# A nanobody against a YraN family protein

The target is a YraN family protein from a Phycisphaerae bacterium.

Target sequence: MLLQSLFSGTNNSRSTTAKRIGNFGEQFASKYLNRAGWAIISRNLHFGHDELDILALDPSRKNLVIIEVRTTASGGAPERTVTHKKRRALSRIARALKSEAQQHNCRLRVDIITIRIVANTHEIRHFKAVAVV

Starting nanobody, numbered sequentially along the chain: QVQLVETGGGLVQAGGSLRLSCAASGNISKFFMMGWYRQAPGKQRELVAAIFFRGAIFYADSVQGRFTISRDNAKNAVYLQMNSLTPEDTAVYFCNAIGPPPGKPGGMDIYWGQGTQVTVSS

All structures and binding outcomes here are computer predictions, not measurements.

## The CDR2 and CDR3 contacts

In the variant with A56K and M108W, predicted binding is far weaker than in the starting design, which remains the current lead. The binder's Ala56 originally rests against target Glu100, and its Met108 against target His104 and Cys106. Both swaps add bulk, which may crowd these spots, but the variant has no reliable pose to reveal which matters.

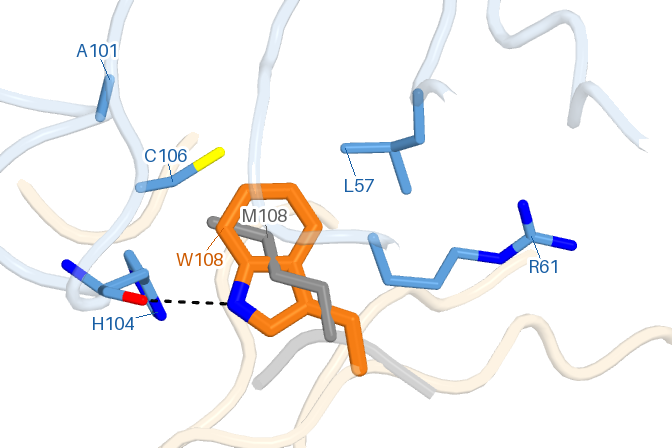
M108W near target Arg61, His104 and Cys106, with the old side chain gray, the new one orange and target residues blue. The close-ups each come from a single predicted structure, whose polar contacts are dashed; some don't hold up in repeat predictions, and the text doesn't count them.

Should M33Y, R54N, F58W and I110N be made together, recognition is expected to deteriorate sharply. In the lead, Met33 touches target Ile41, Arg54 hydrogen-bonds to target Ser99, and Phe58 meets target Leu45 and Phe47, while Ile110 is peripheral. With several contacts altered and no trustworthy complex, the cause stays open.

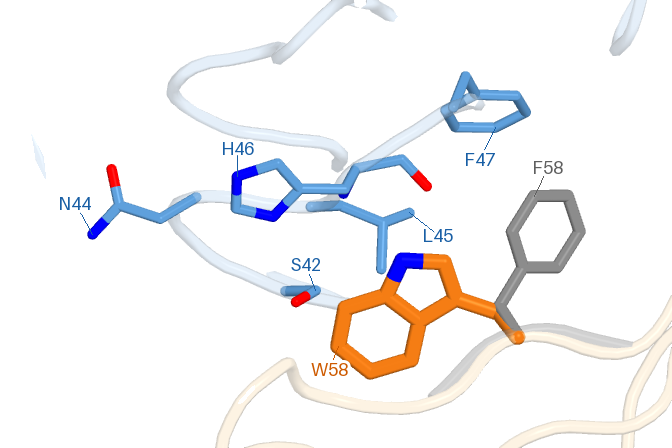
F58W near target Leu45, His46 and Phe47, with the variant laid onto the earlier design's pose.

Next to the current lead, the A56V variant is predicted to bind about equally well. Valine keeps alanine's contact with target Glu100, adds a backbone hydrogen bond to it and reaches target Phe47, while binder Phe58 picks up target Leu52. There seems to be room for a small branched side chain, but no clear reward, so Ala56 stays.

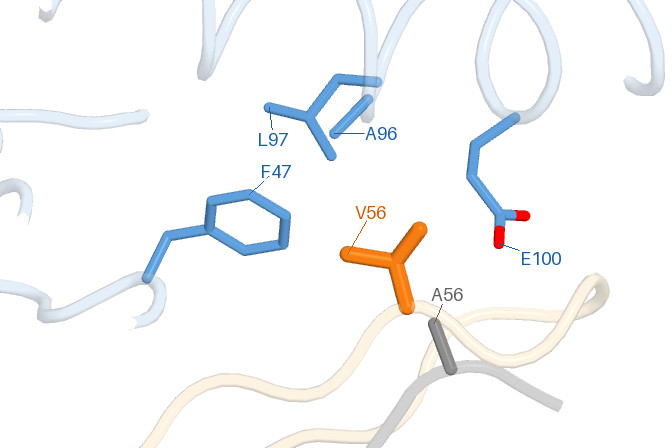
A56V beside target Phe47, Leu97 and Glu100.

R54L with G106D: a far better binder by prediction, and the new lead. Leu54 gives up arginine's hydrogen bond to target Ser99, yet still lies along the helix at Ser99, Glu100 and Gln103 and keeps the backbone bond to Glu100. Leucine may cover this surface without the cost of partly burying a charge. Asp106 only grazes target Lys62 and Asn105, though its negative charge could suit the lysine. Either swap could be responsible, and both carry forward.

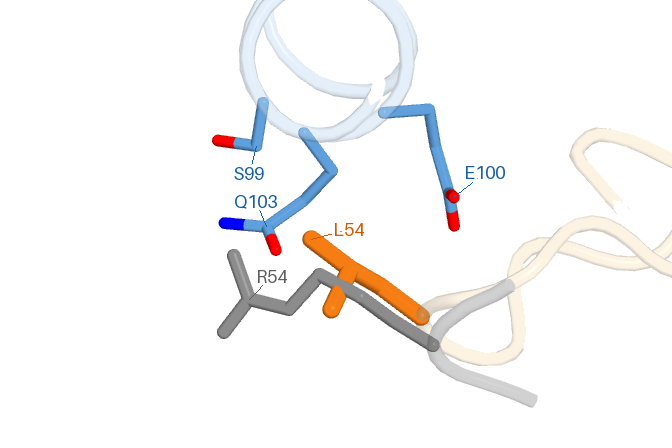
R54L against target Ser99, Glu100 and Gln103.

## CDR1 beside the target's His104

F32Y versus the current lead: a large predicted advantage to the lead. The binder's Phe32 nestles among target Leu64, Glu100 and His104, and with tyrosine there the complex cannot be placed with confidence. The only addition is a hydroxyl, so this partly greasy recess probably lacks either the depth or a hydrogen-bonding partner for it.

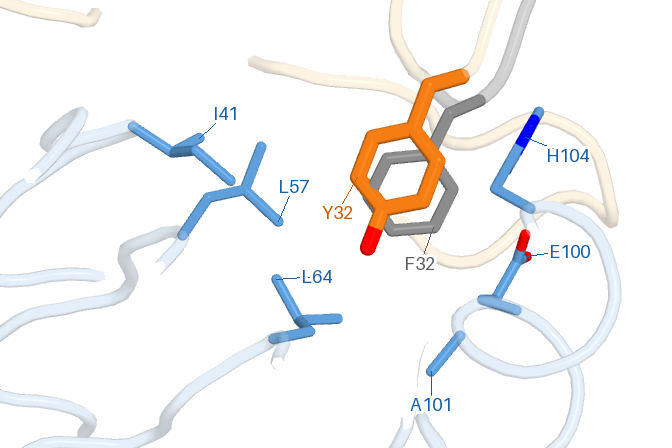
F32Y among target Leu64, Glu100, Ala101 and His104.

Here is the call for F31N, F32G, L54R and Y59D together: predicted binding is down. Asn31 gains a backbone hydrogen bond to target His104, and Asp59 preserves tyrosine's backbone pairing with target His46. But Gly32 vacates the recess, and the restored Arg54 touches only target Glu100, leaving Ser99 and Gln103. Thinner coverage of the helix plausibly outweighs the added bonds, and the lead stays.

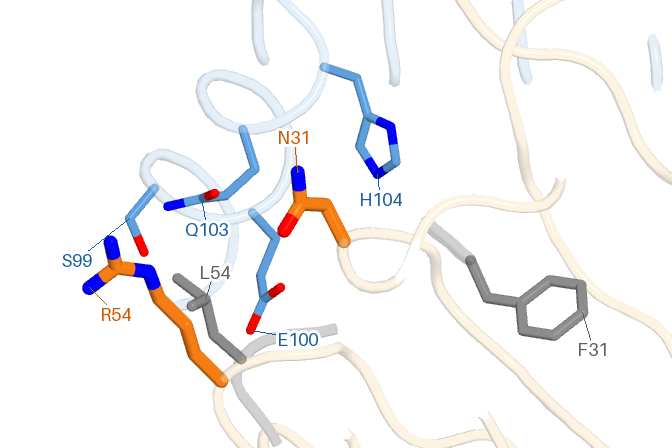
L54R and F31N near target Ser99, Glu100, Gln103 and His104.

## The aromatic side chains of CDR1 and CDR2

With F52L, F58W, Y59H and M108W, the modelled association is far weaker than in the current lead. There, Phe52 contacts target Leu55, Leu97 and Glu100, and Phe58 sits in a hydrophobic patch of target Leu45, Phe47, Leu52, Ile93 and Leu97. Binder Tyr59 pairs with target His46, and Met108 meets target Arg61 and His104. No dependable pose emerges. Both tryptophans have appeared in earlier setbacks, which makes them suspects, though neither is tested alone.

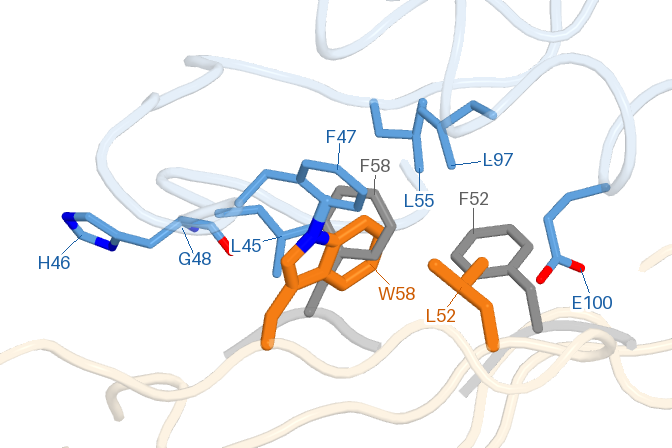
F58W and F52L near target Leu45, Phe47, Leu55 and Leu97.

Should L54W and G55A be made, predicted recognition falls steeply. The binder's Leu54 and Gly55 both offer backbone hydrogen bonds to target Glu100, and the variant finds no convincing placement. Glycine can adopt backbone angles that strain other residues, so alanine may distort this turn. Tryptophan could also be too large to lie along the helix.

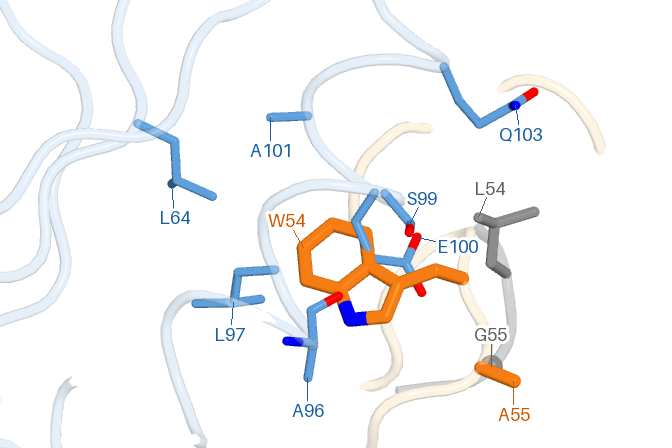
L54W and G55A near target Leu97, Ser99, Glu100 and Gln103, with the variant laid onto the earlier design's pose.

Compared with the current lead, the F31I variant binds better in the prediction, and it takes over. Phenylalanine and isoleucine alike only brush target His104, and the one contact change elsewhere is that binder Met108 loses its hold on that histidine. The contacts do not explain this gain.

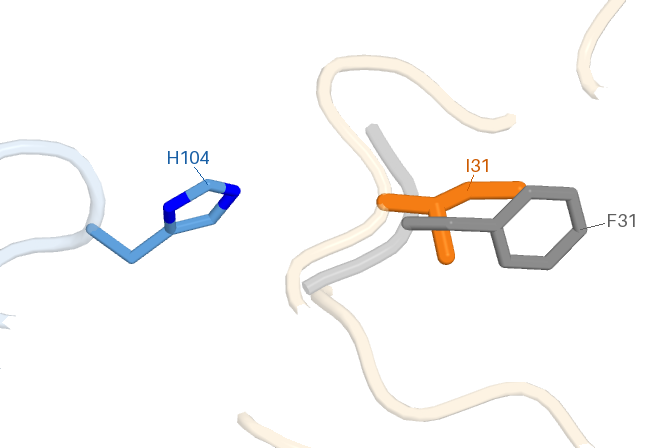
F31I next to target His104.

I57L with F58W: a far worse predicted binder. Ile57 only skims target His46 and Phe47, and Leu57 makes no lasting contact. Trp58 keeps target Leu45 and Phe47 and hydrogen-bonds to the His46 backbone, but no longer reaches Leu52, Ile93 or Leu97. Binder Gly55 and Ala56 also lose their bonds to target Glu100. The larger ring may displace CDR2, a cost that a new salt bridge from binder Asp106 to target Lys62 does not repay.

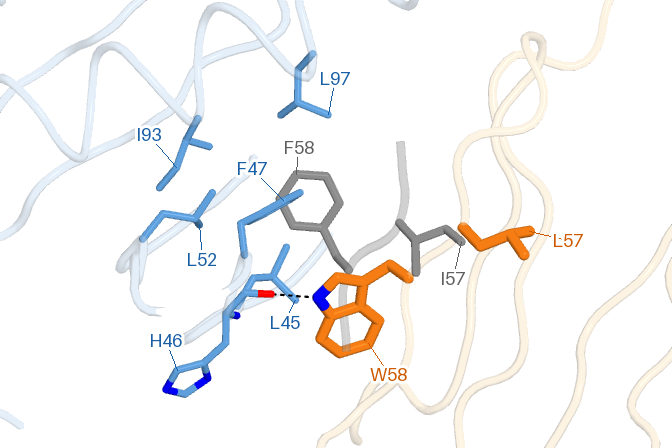
F58W and I57L by target Leu45, His46, Phe47, Leu52, Ile93 and Leu97.

I31V and F53L versus the current lead: the predicted advantage goes to the lead. Val31 lacks even isoleucine's light touch on target His104. Leu53 retains the backbone bond to target Glu100 and the contact with Gln103, but falls short of His104, which phenylalanine reaches. Both swaps retreat from that histidine, a possible cause even though binder Met108 returns to it.

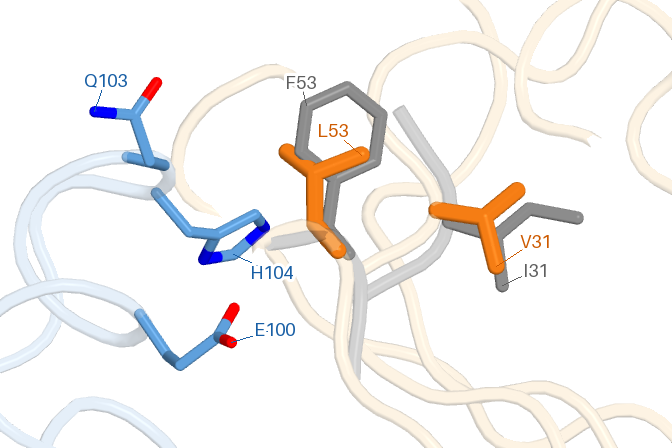
F53L and I31V near target Glu100, Gln103 and His104.

## CDR3 and its neighboring loops

The call for I98Y with P100N is that computed binding is down. Tyr98 meets target Ile41 and Leu57 just as isoleucine does, and Asn100 touches target His104 as proline does. The losses lie elsewhere, in backbone hydrogen bonds from binder Lys30 to target His104 and from binder Asp106 to target Lys62. A bulkier side chain or the loss of proline's rigidity may nudge the loops out of place.

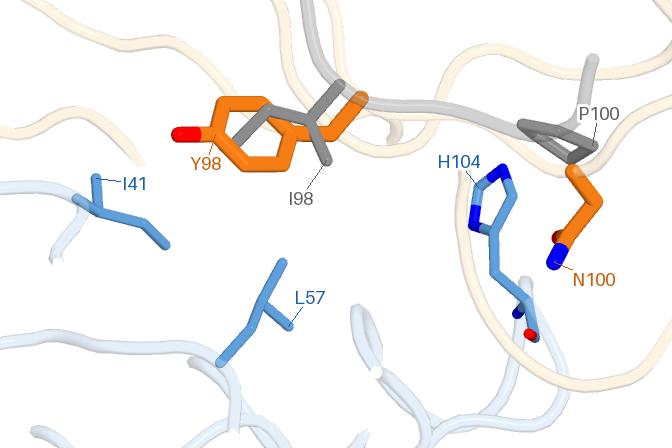
I98Y and P100N beside target Ile41, Leu57 and His104.

In the variant combining F32I, G55K, I98T and M108T, binding is predicted to be far weaker than in the current lead. The swaps disturb the lead's ring in the recess, its glycine turn by target Glu100, and its contacts with target Ile41, Leu57 and Arg61. The threonines offer less hydrophobic surface and lysine may strain the turn, but the pose is too uncertain to assign blame.

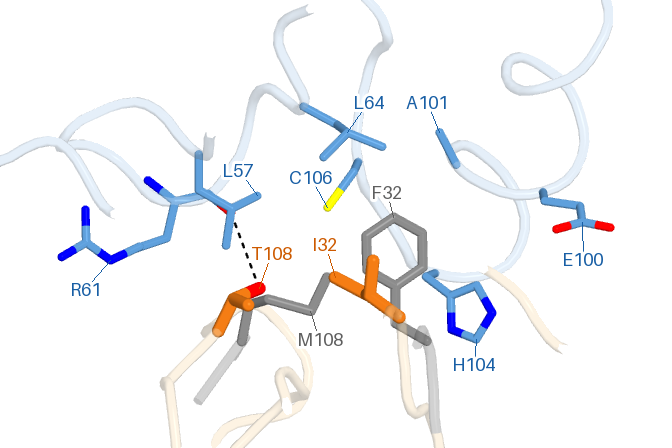
F32I and M108T near target Arg61, Leu64, Glu100 and His104.

Should F52I, G55A, A56G and D106L be made, modelled recognition worsens greatly. Ile52 keeps target Leu97 and Glu100 but loses Leu55. Neither Ala55 nor Gly56 retains its position's backbone bond to target Glu100, and Leu106 trades a bond with target Lys62 for contact with Asn105. The whole binder shifts, consistent with the CDR2 turn helping to anchor it.

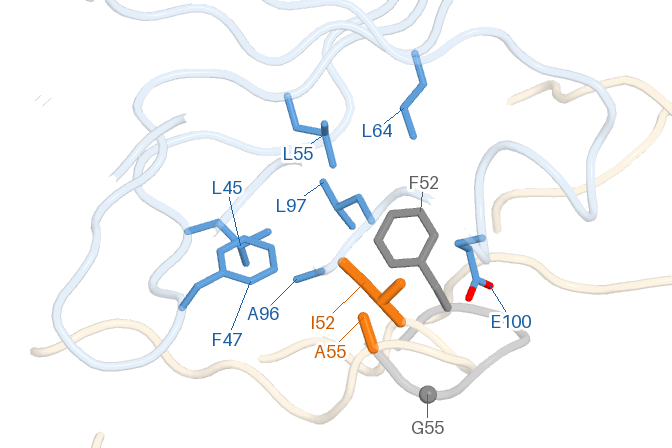
F52I and G55A near target Leu55, Ala96, Leu97 and Glu100.

Set against the current lead, the variant with F32Y, L54G, F58H and Y59W is expected to bind far worse. Tyr32 touches target His104 and Cys106 but leaves Leu64, Glu100 and Ala101, supporting the idea that it fits the recess poorly. Gly54 has no side chain to cover the helix, the more polar His58 keeps only target Leu45 and Phe47, and Trp59 loses the backbone pairing with target His46. Binder Phe53 and Gly55 also let go of target Glu100.

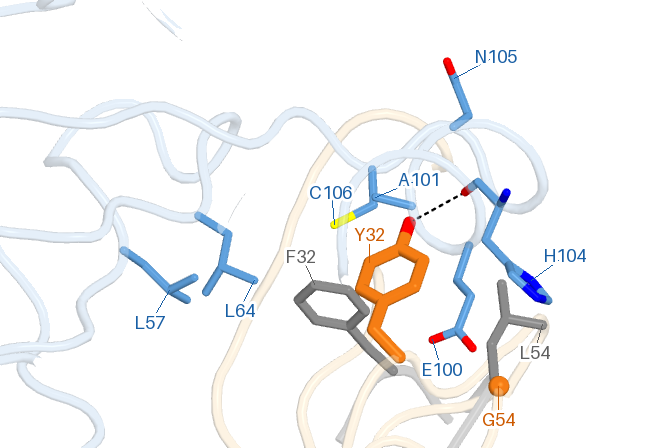
F32Y and L54G near target Leu64, Glu100, Ala101, His104 and Cys106.

K30S, F32L, F58L and P105V together: a better predicted binder, and the new lead. Ser30 hydrogen-bonds to target His104, replacing lysine's contacts with Gln103 and His104. Leu32 touches only target Glu100 and His104, and Leu58 only target Leu45 and Phe47, so neither aromatic ring is essential. Trp58 and His58 keep that same pair, suggesting that leucine's compact, nonpolar shape or its companion swaps make the difference. Val105, unlike proline, can donate a backbone hydrogen bond, and its backbone now bonds to target Asn105. Binder Asp106 also forms a salt bridge with target Lys62. No swap can claim the gain alone.

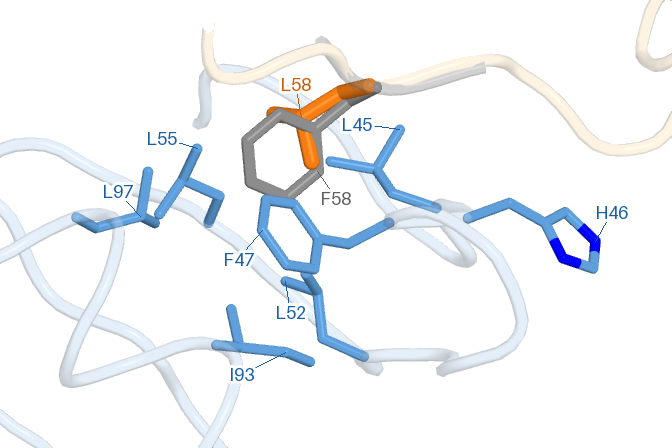
F58L in the patch around target Leu45, Phe47, Leu52 and Leu97.

## What the target asks of a binder

The best design overall carries K30S, F31I, F32L, R54L, F58L, P105V and G106D. It is predicted to bind far better than the start, with a confidently modelled interface.

Its sequence: QVQLVETGGGLVQAGGSLRLSCAASGNISSILMMGWYRQAPGKQRELVAAIFFLGAILYADSVQGRFTISRDNAKNAVYLQMNSLTPEDTAVYFCNAIGPPPGKVDGMDIYWGQGTQVTVSS

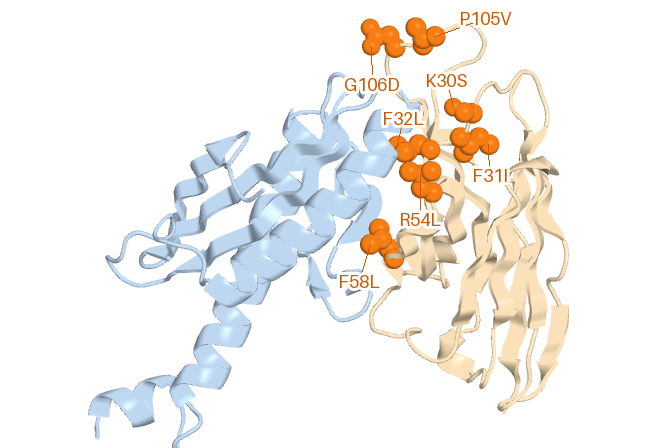
The final complex, with the target pale blue, the binder pale orange and side chains that differ from the start as orange spheres.

The predictions favor a binder that grips the target's helix around Glu100 and His104. Backbone hydrogen bonds from binder residues 53 to 56 hold Glu100, with glycine at 55 and a small side chain, alanine or valine, at 56. Phe52, Phe53 and Leu54 supply hydrophobic cover. Near target His104, the favored binder has serine at 30, isoleucine at 31, and leucine or phenylalanine at 32.

On the target's strands, the predictions favor nonpolar partners: leucine or phenylalanine at binder position 58 for Leu45 and Phe47, and binder Met33, Ile98 and Met108 for Ile41 and Leu57. Polar contacts complete the edges, with binder Tyr59, Asp61 and Gln64 at target His46, and binder Val105's backbone and Asp106 at target Asn105 and Lys62, respectively.

The clearest thing to avoid is tyrosine at binder position 32. Tryptophan at 54, 58 or 108 and replacements for Gly55 also accompany large predicted losses, though only in combination with other swaps. Overall, the predictions favor modestly sized hydrophobic side chains that leave the backbone bonds to the target's Glu100 intact.